Minibinder variants against peptidase M20 domain-containing protein C757.05c

The target was peptidase M20 domain-containing protein C757.05c from Schizosaccharomyces pombe.

Target sequence: GPLNFGYLSWGQHSILEQDSVQLISHQSLLPAGDNLISLHKSLVEIESLGGNEVNVSDFLKSYLESKGLTVELQRVSSNPTVRDNVYAYLGSQRNTKVVLTSHIDTVNPFLPYYIEGDKIHGRGSCDAKSSVAAQIFAMLELMSEGKVQEGDLSLLFVVGEEIDGIGMKTVANKLNADWEVAIFGEPTENKLGVGHKGNFRFDVYAHGKACHSGYPQEGFSAIEFLLRQCVKLMDTDLPKSKLLGPSTINIGTIEGGAAANILAAEAKAEVFIRVAEDIETIRDIAEDLFDTEHSEIKVIQYSPPQYLDYDIPGMDTVVLAYATDIPYLSDRKMKIYLFGPGSIREAHGPNEYVTFSQLFEGLNGYKRMVMYNLR

Starting binder sequence: DEVEITVTYNGETYTYEFENPRKSIHMILEMLRRIARRGAKEVTITVTSEDPEALELLAEAIKAALELLGYKSVEITVEGNKVTITAKDENGKPLSPEELKKAMREALELIEKLEKE

Computed backbone of the complex, before any changes:
């Protein structure tokens, strides 16, 4: 609350943090309604499901302007709803050495904000409004400490990461701001992401000729063909990355046929490869196996693995299994980091949360990363 | 056992690790086909493994594949746990699409033969 009163008697404890005098003191020293936790609450309580981000964008514009920042809303689309990215900086210098960036959309469904013990629950409380809040307060604290000036640091908050990536795509093509370092916020348990695997997803359609199963020489089994080719794929050893680990192959679905006594005229498989290295050669193998007189391949997703910077001393690292918006900026000559509070394992689920300590550790992590890169 | 393969062509070097040498041959053949398709006149492949059978298997497979893909000068150098294969296309033009298809069919038949042992 706004009051741990102007003074505390010995033996009294806050109902918020029974065992931590530090946390009680921190809350009582901040203006009511203007601290990391209150900002995080405001962000989580604003519904921003993908495609419906305008209210959080408008909130951020007003909030950041009230802190003395110059704020640009970058229109991404107006139909069916207005969707704006938010770009903020000190003064008039739009190009900065470092940018802190996170997405402001969330996955479905909306989940209400509430606190239970040390956990802050709500849709987006972890992914990625925890990073948004921590990044904003990292900038505000560095400003008040006199450690950043015009041209040093900016904030970039984008729409659509969880659905179509249109926000960061629009930044890459049209924002026309230059940075030497970008720090992306996603749940990494406050560890530096070293990279993430690529995605190669495709469907295979096999074609045969139906006939009675007692006379198989009169037909061609689509199911038998598809099964054999899938086994050959699964039996291919794909290269490992020292940093990202092994590639993996998943035959996610397989289907076909009409009846047990009929050779299958049609069959289909859906295949997902998590690529550690050399997506081009892996695609060549898939085409050799599946782009034949008996089948065709339809590529659904094809994105190479992403490698990141992790050169900040004393920070732990992690390999990530999820994809990000980073590839839209990967062509630029700059350092790219990935870091943020909380765990992806809970982030898209029905019980999404981040803890108080994760938020504050994230804030301190962003300040450290910014100061390292401004040296 | 693990096998490390380093491929150098057109001034660039790529490094790959594999867990199972016998199951990696198809991937290696496709990498070599891509290099041949791009018209590389010289390719150097270094295979590093603590398993002498894996070194011999891969060196034999890589040499045969390079010859099928049109490299007429293929030299092998052995140093401890490392084998270096250098292949040059001194006199030939790149294979036509039809010739590459034939070479790949022959290379895949080689894979089947090697896997049966």
């Amino acid at each position: 609350g706004p009051l741990n009163f102007g003074y505390l008697s010995w033996g009294q404890h806050s109902i918020l943090e029974q065992d931590s005098v530090q946390l009680i003191s921190h809350q009582s020293l901040l203006p009511a309604g203007d601290n990391l936790i209150s900002l995080h609450k405001s962000l989580v309580e604003i519904e921003s499901l993908g495609g419906n981000e305008v209210n959080v964008s408008d909130f951020l514009k007003s909030y950041l302007e009230s802190k003395g920042l110059t704020v640009e809303l970058q229109r991404v689309s107006s139909n069916p709803t207005v969707r704006d990215n938010v770009y903020a900086y000190l003064g008039s210098q739009r190009n900065t050495k470092v940018v802190l960036t996170s997405h402001i959309d969330t996955v479905n469904p909306f989940l209400p904000y509430y606190i239970e013990g040390d956990k802050i629950h709500g849709r987006g409380s972890c992914d990625a409004k925890s990073s948004v809040a921590a990044q904003i307060f990292a900038m505000l604290e560095l400003m008040s400490e006199g450690k950043v000036q015009e041209g040093d640091l900016s904030l970039l908050f984008v729409v659509g990461e969880e659905i179509d990536g249109i926000g960061m795509k629009t930044v890459a093509n049209k924002l026309n701001a230059d940075w030497e370092v970008a720090i992306f916020g996603e749940p990494t348990e406050n560890k530096l992401g070293v990279g993430h695997k690529g995605n190669f997803r495709f469907d295979v359609y096999a074609h045969g000729k139906a006939c009675h199963s007692g006379y198989p020489q009169e037909g061609f089994s689509a199911i038998e063909f598809l099964l054999r080719q899938c086994v050959k794929l699964m039996d291919t050893d794909l290269p490992k990355s020292k940093l990202l680990g092994p590639s993996t192959i998943n035959i996610g679905t397989i289907e076909g046929g009409a009846a047990a006594n009929i050779l299958a005229a049609e069959a289909k498989a859906e295949v997902f490869i998590r690529v550690a290295e050399d997506i081009e050669t892996i695609r060549d193998i898939a085409e050799d196996l599946f782009d034949t007189e008996h089948s065709e391949i339809k590529v659904i997703q094809y994105s190479p693995p992403q490698y990141l910077d992790y050169d900040i001393p004393g920070m732990d690292t992690v390999v990530l299994a999820y994809a990000t918006d980073i590839p839209y900026l990967s062509d630029r000559k700059m350092k790219i980091y990935l870091f943020g509070p909380g765990s992806i394992r809970e982030a898209h689920g029905p019980n999404e949360y981040v803890t108080f300590s994760q938020l504050f550790e994230g804030l301190n992590g962003y300040k450290r990363m910014v100061m390292y890169n401004l040296r | 056992d693990e096998v490390e393969i380093t491929v150098t062509y057109n001034g660039e070097t790529y490094t790959y690790e594999f867990e199972n040498p016998r199951k990696s041959i198809h991937m290696i053949l496709e990498m070599l086909r891509r290099i041949a398709r791009r018209g590389a006149k010289e390719v150097t492949i270094t295979v590093t493994s603590e398993d002498p059978e894996a070194l011999e298997l891969l060196a034999e497979a890589i040499k045969a594949a390079l010859e099928l893909l049109g490299y007429k000068s293929v030299e092998i150098t052995v140093e401890g746990n490392k084998v270096t294969i250098t292949a040059k296309d001194e006199n030939g033009k790149p294979l036509s699409p039809e010739e590459l298809k034939k070479a790949m069919r022959e290379a895949l038949e080689l894979i089947e033969k090697l896997e049966k042992e």

All structures and binding outcomes described here were computed predictions, and none was measured.

The first step swapped M31L into the binder's first helix, and predicted binding stayed about the same. The starting design had no reliable placement on the target, whereas in the variant L31 rested against target T281. That contact brought no clear advantage, so the starting design remained the baseline.

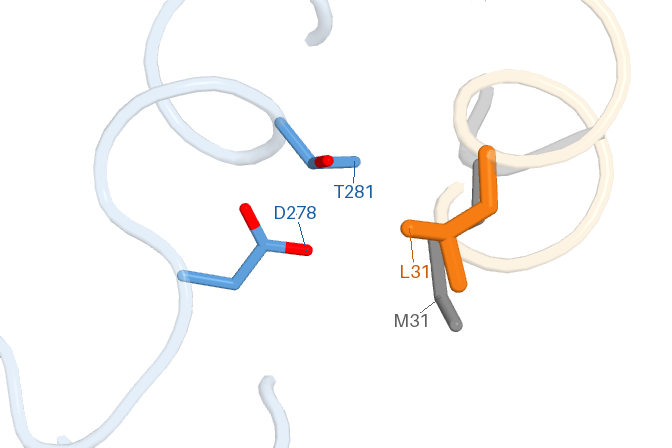
M31L near target D278 and T281, with the old side chain in gray, the new one in orange and target residues in blue. Only one of the repeated predictions is pictured each time, with dashes for its possible hydrogen bonds; a bond that most other predictions lack is treated as absent in the text.

With Y16N in its second strand and R33D in its first helix, the binder was predicted to bind less readily than the baseline. Neither design could be placed with confidence, so contacts did not explain the decline. The step removed an aromatic ring and reversed a charge at once, leaving the cost of each unknown. Both swaps were dropped.

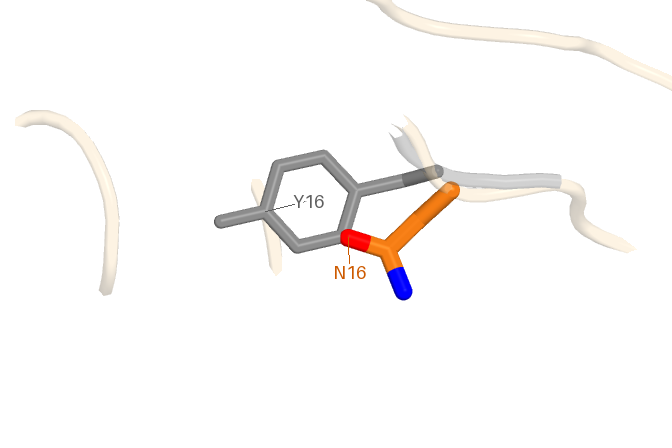
Y16N, with the old binder laid onto the new pose and no target residue near enough to draw.

Introduced into the baseline, M31H loosened modelled binding. The binder's position was uncertain both before and after the swap. Histidine is more polar than methionine or leucine, so position 31 may have preferred a nonpolar side chain. The starting design stayed in place.

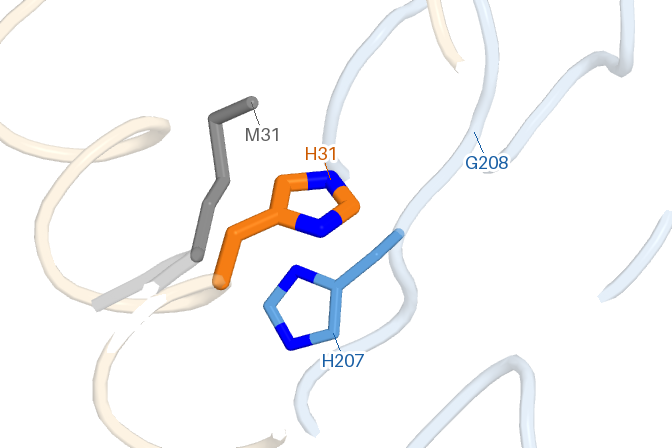
M31H, with the old binder laid onto the new pose and target H207 and G208 drawn.

The next step paired M31L with M104L in the binder's third helix, and together they raised predicted binding. The binder took up a defined position, with L31 against target T281 and L104 just grazing target D288. Since M31L alone had made little difference, M104L appeared to supply the gain, at least alongside L31. So light a contact hardly explained it, and an effect on the binder's own packing was possible. This double variant became the baseline.

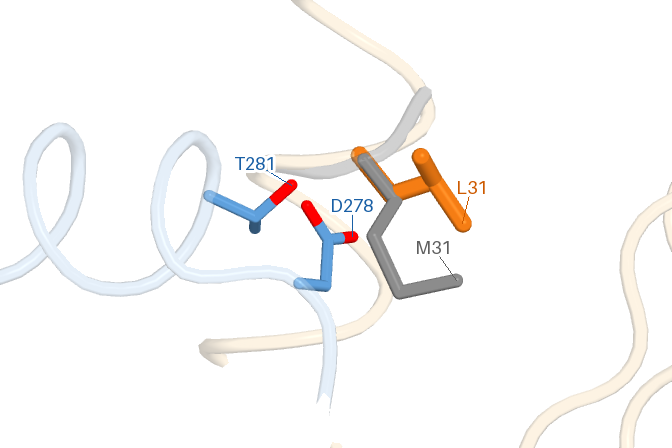
M31L in the paired variant, beside target D278 and T281.

According to the model, R34Q in the first helix greatly decreased binding. Binder R34 had formed salt bridges with target D278 and E280, lain against E280 and made a hydrogen bond to T281. With glutamine, the binder could no longer be placed reliably. Glutamine can form hydrogen bonds but is shorter and uncharged, which suggested that this acidic patch needed a long, positive partner. R34 was retained.

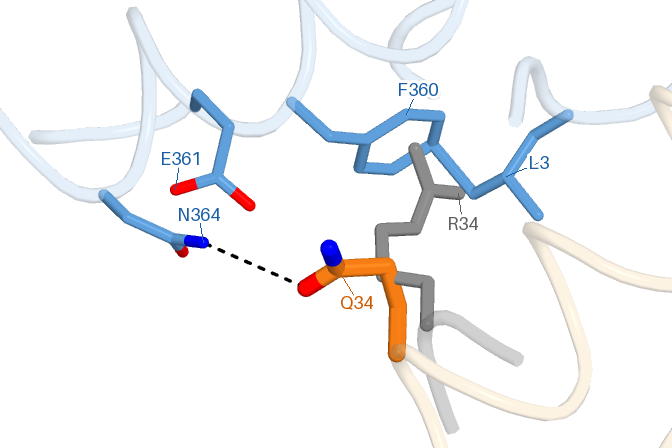
R34Q, with the old binder laid onto the new pose and target L3, F360, E361 and N364 drawn.

The variant carrying both L31R and R34Q was predicted to bind far less strongly than the baseline. It gave up the leucine next to target T281 as well as the arginine that bridged target D278 and E280, and no dependable complex emerged. A new arginine about one helical turn away evidently did not substitute for R34. Because R34Q was already very costly alone, the effect of L31R could not be judged. Neither swap was kept.

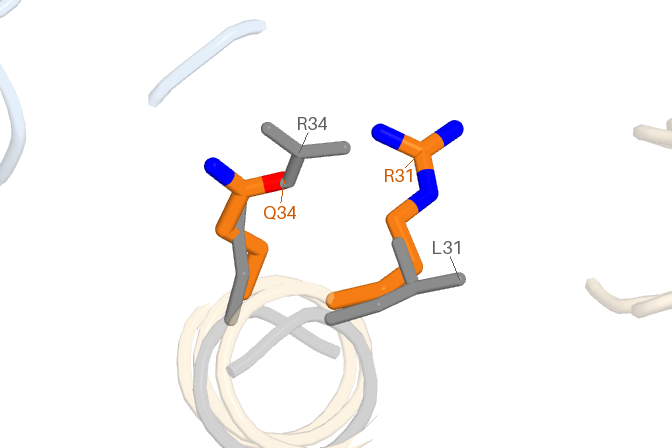
L31R and R34Q, with the old binder laid onto the new pose and no target residue within drawing distance.

H26Y and E30I, made together in the first helix, gave far better predicted binding. Binder H26 had touched target I285 and L289 and formed a hydrogen bond to D288. Y26 preserved these contacts and also reached target T236. Binder E30 had lain against target D284 and I285, holding its negative charge close to those of D284 and D288, while I30 fitted against T281, D284, I285 and D288 along the target helix.

Relief of charge repulsion and fuller nonpolar packing probably helped, although neither swap was tested alone. Elsewhere, binder M27 gained contact with target L238, binder R34 settled against target T281, and binder R33 formed a salt bridge with target D288. The bridge from binder K23 to target D235 was lost. Both swaps entered the baseline.

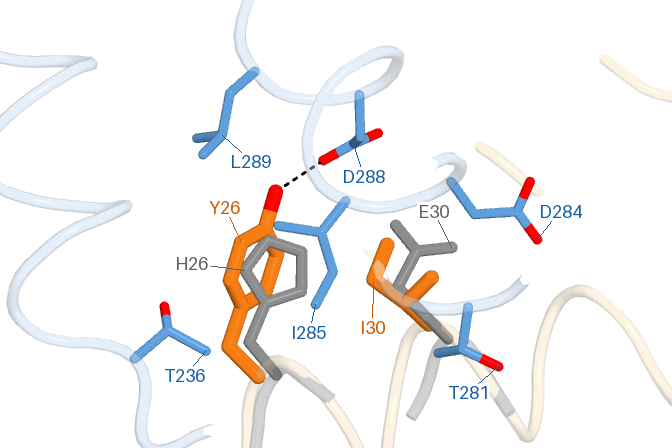
H26Y and E30I among target T236, T281, D284, I285, D288 and L289.

On this baseline, Y16H sharply lowered computed binding. Binder Y16 had lain against target P239 and D278 and made a hydrogen bond to D278, but with histidine the binding arrangement became uncertain. The smaller ring probably could not provide both the packing surface and the reach of tyrosine. The swap was discarded.

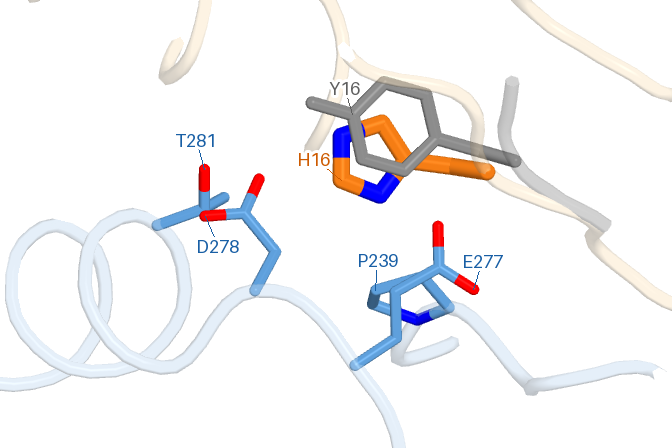
Y16H with target P239, E277, D278 and T281.

In the model, I30M decreased binding by a wide margin. The fit of binder I30 against target T281, D284, I285 and D288 gave way to a complex with no trustworthy geometry. Methionine is also uncharged and nonpolar, so avoiding glutamate's charge seemed insufficient, and the compact, branched shape of isoleucine probably mattered too. I30 stayed.

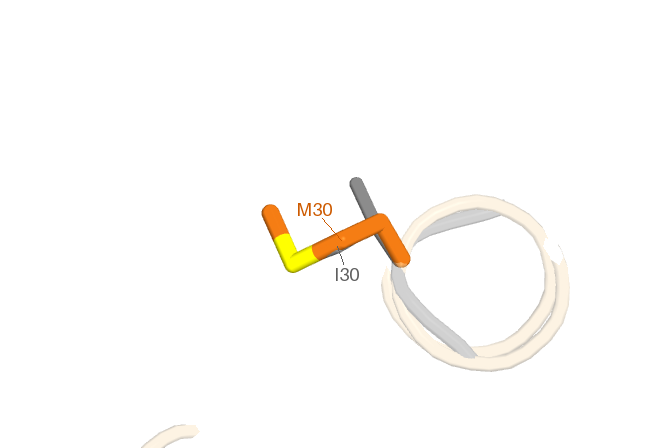
I30M, with the old binder laid onto the new pose and no target residue close enough to show.

The M27D variant was expected to bind much less strongly than the baseline. From the first helix, binder M27 had contacted target L238, P239, D278, T281 and I285, and the aspartate variant found no settled position. A short, negative side chain was likely a poor match for a largely nonpolar surface bordered by the acidic D278. The baseline was unchanged.

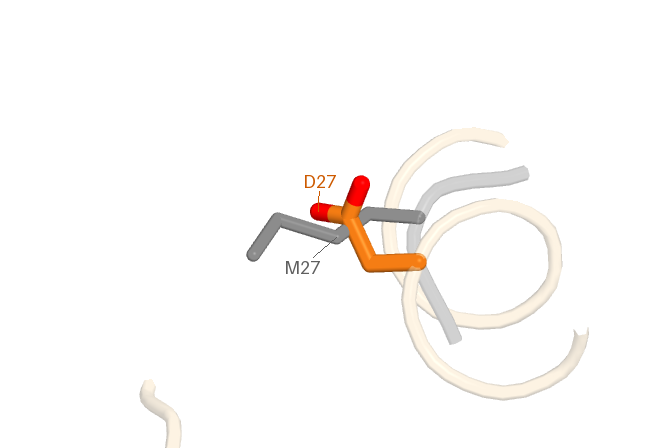
M27D, with the old binder laid onto the new pose and no target residue in drawing range.

At the same position, M27F made the binder bind better in the prediction. F27 kept the contacts with target P239, D278, T281 and I285, though not with L238. Binder E17 also gained contact and a salt bridge with target K242. The rigid ring may have filled the space between the target's loop and helix better than flexible methionine, but the new salt bridge could have contributed as well. F27 was carried forward.

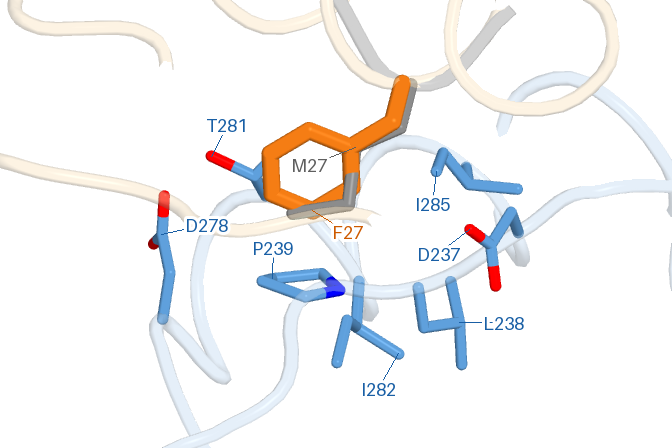
M27F among target D237, L238, P239, D278, T281, I282 and I285.

With L31Q, the binder was predicted to bind less readily. Leucine and glutamine both only brushed target D278 and T281, and binder K23 regained its salt bridge with target D235, so the contacts did not account for the loss. Like the histidine result, it suggested that position 31 favored a nonpolar side chain. L31 remained.

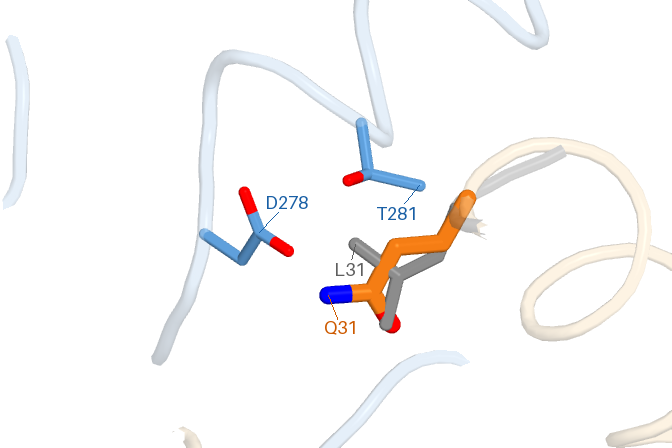
L31Q beside target D278 and T281.

Built into the baseline, R34Y loosened modelled binding severely. Binder R34 had by then formed salt bridges with target D278, E280 and D284, leaned on E280 and T281, and kept its hydrogen bond to T281. The tyrosine variant could not be positioned with any certainty. Both a large aromatic and a flexible amide had now fared badly here, strengthening the inference that positive charge was important. The swap was rejected.

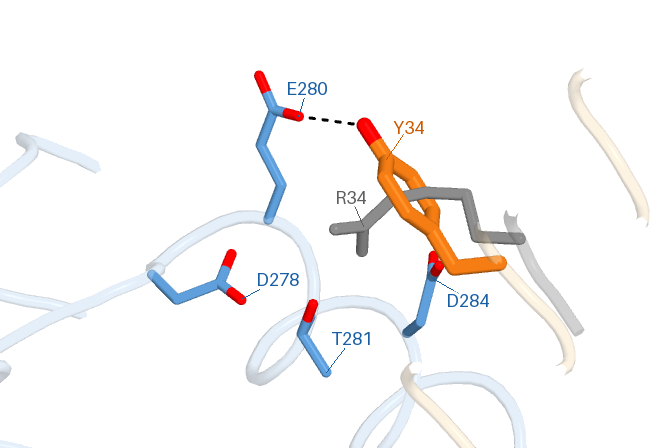
R34Y with target D278, E280, T281 and D284.

In the binder loop before the first helix, N20H kept predicted binding roughly steady. Both residues rested against target D237 and made a backbone hydrogen bond with it, although binder E19 lost its packing against target K240. An interaction made through the backbone may have depended little on the side chain. The baseline kept N20.

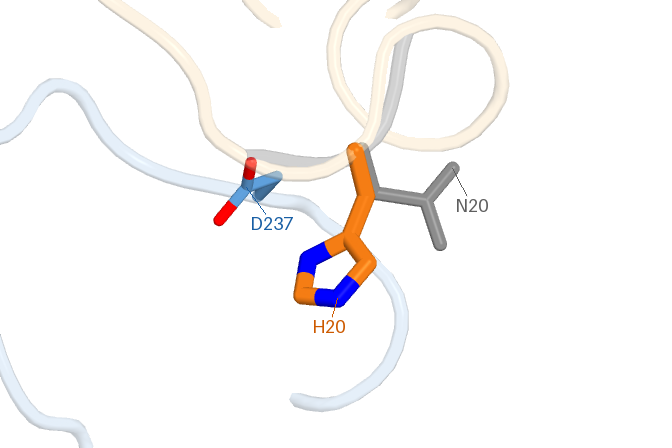
N20H beside target D237.

The best design overall carried H26Y, M27F, E30I, M31L and M104L. It was predicted to bind far better than the starting design, with a confidently modelled interface.

Final binder sequence: DEVEITVTYNGETYTYEFENPRKSIYFILILLRRIARRGAKEVTITVTSEDPEALELLAEAIKAALELLGYKSVEITVEGNKVTITAKDENGKPLSPEELKKALREALELIEKLEKE

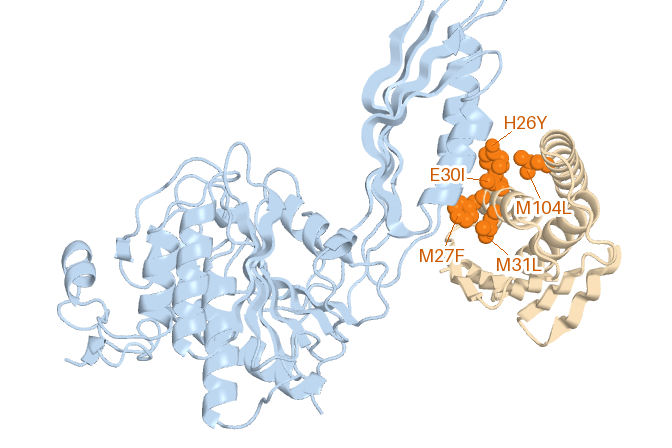
The whole final complex, with the target in pale blue, the binder in pale orange and side chains that differ from the start as orange spheres.

The predictions favored a binder helix with a nonpolar center and positive charges alongside it. At the center, position 27 did best with phenylalanine against target P239, T281 and I285, and position 30 with isoleucine against the target helix. Binder Y26, introduced only together with I30, added ring packing and kept a hydrogen bond to target D288. Position 34 called for arginine facing target D278, E280 and D284. Binder R33, R37 and R38 paired with target D288, D284 and E280 respectively, though their individual value was not isolated.

Outside the helix, the predictions favored tyrosine at binder position 16, against target P239 and D278. Binder residues 17 to 20 followed the target loop from D237 to K242, partly through backbone hydrogen bonds, and position 20 tolerated histidine. Leucines at binder positions 31 and 104 helped as a pair despite little contact with the target. The choices to avoid were acidic residues at 27 and probably 30, methionine at 30, polar residues at 31, a smaller ring at 16 and loss of the positive charge at 34.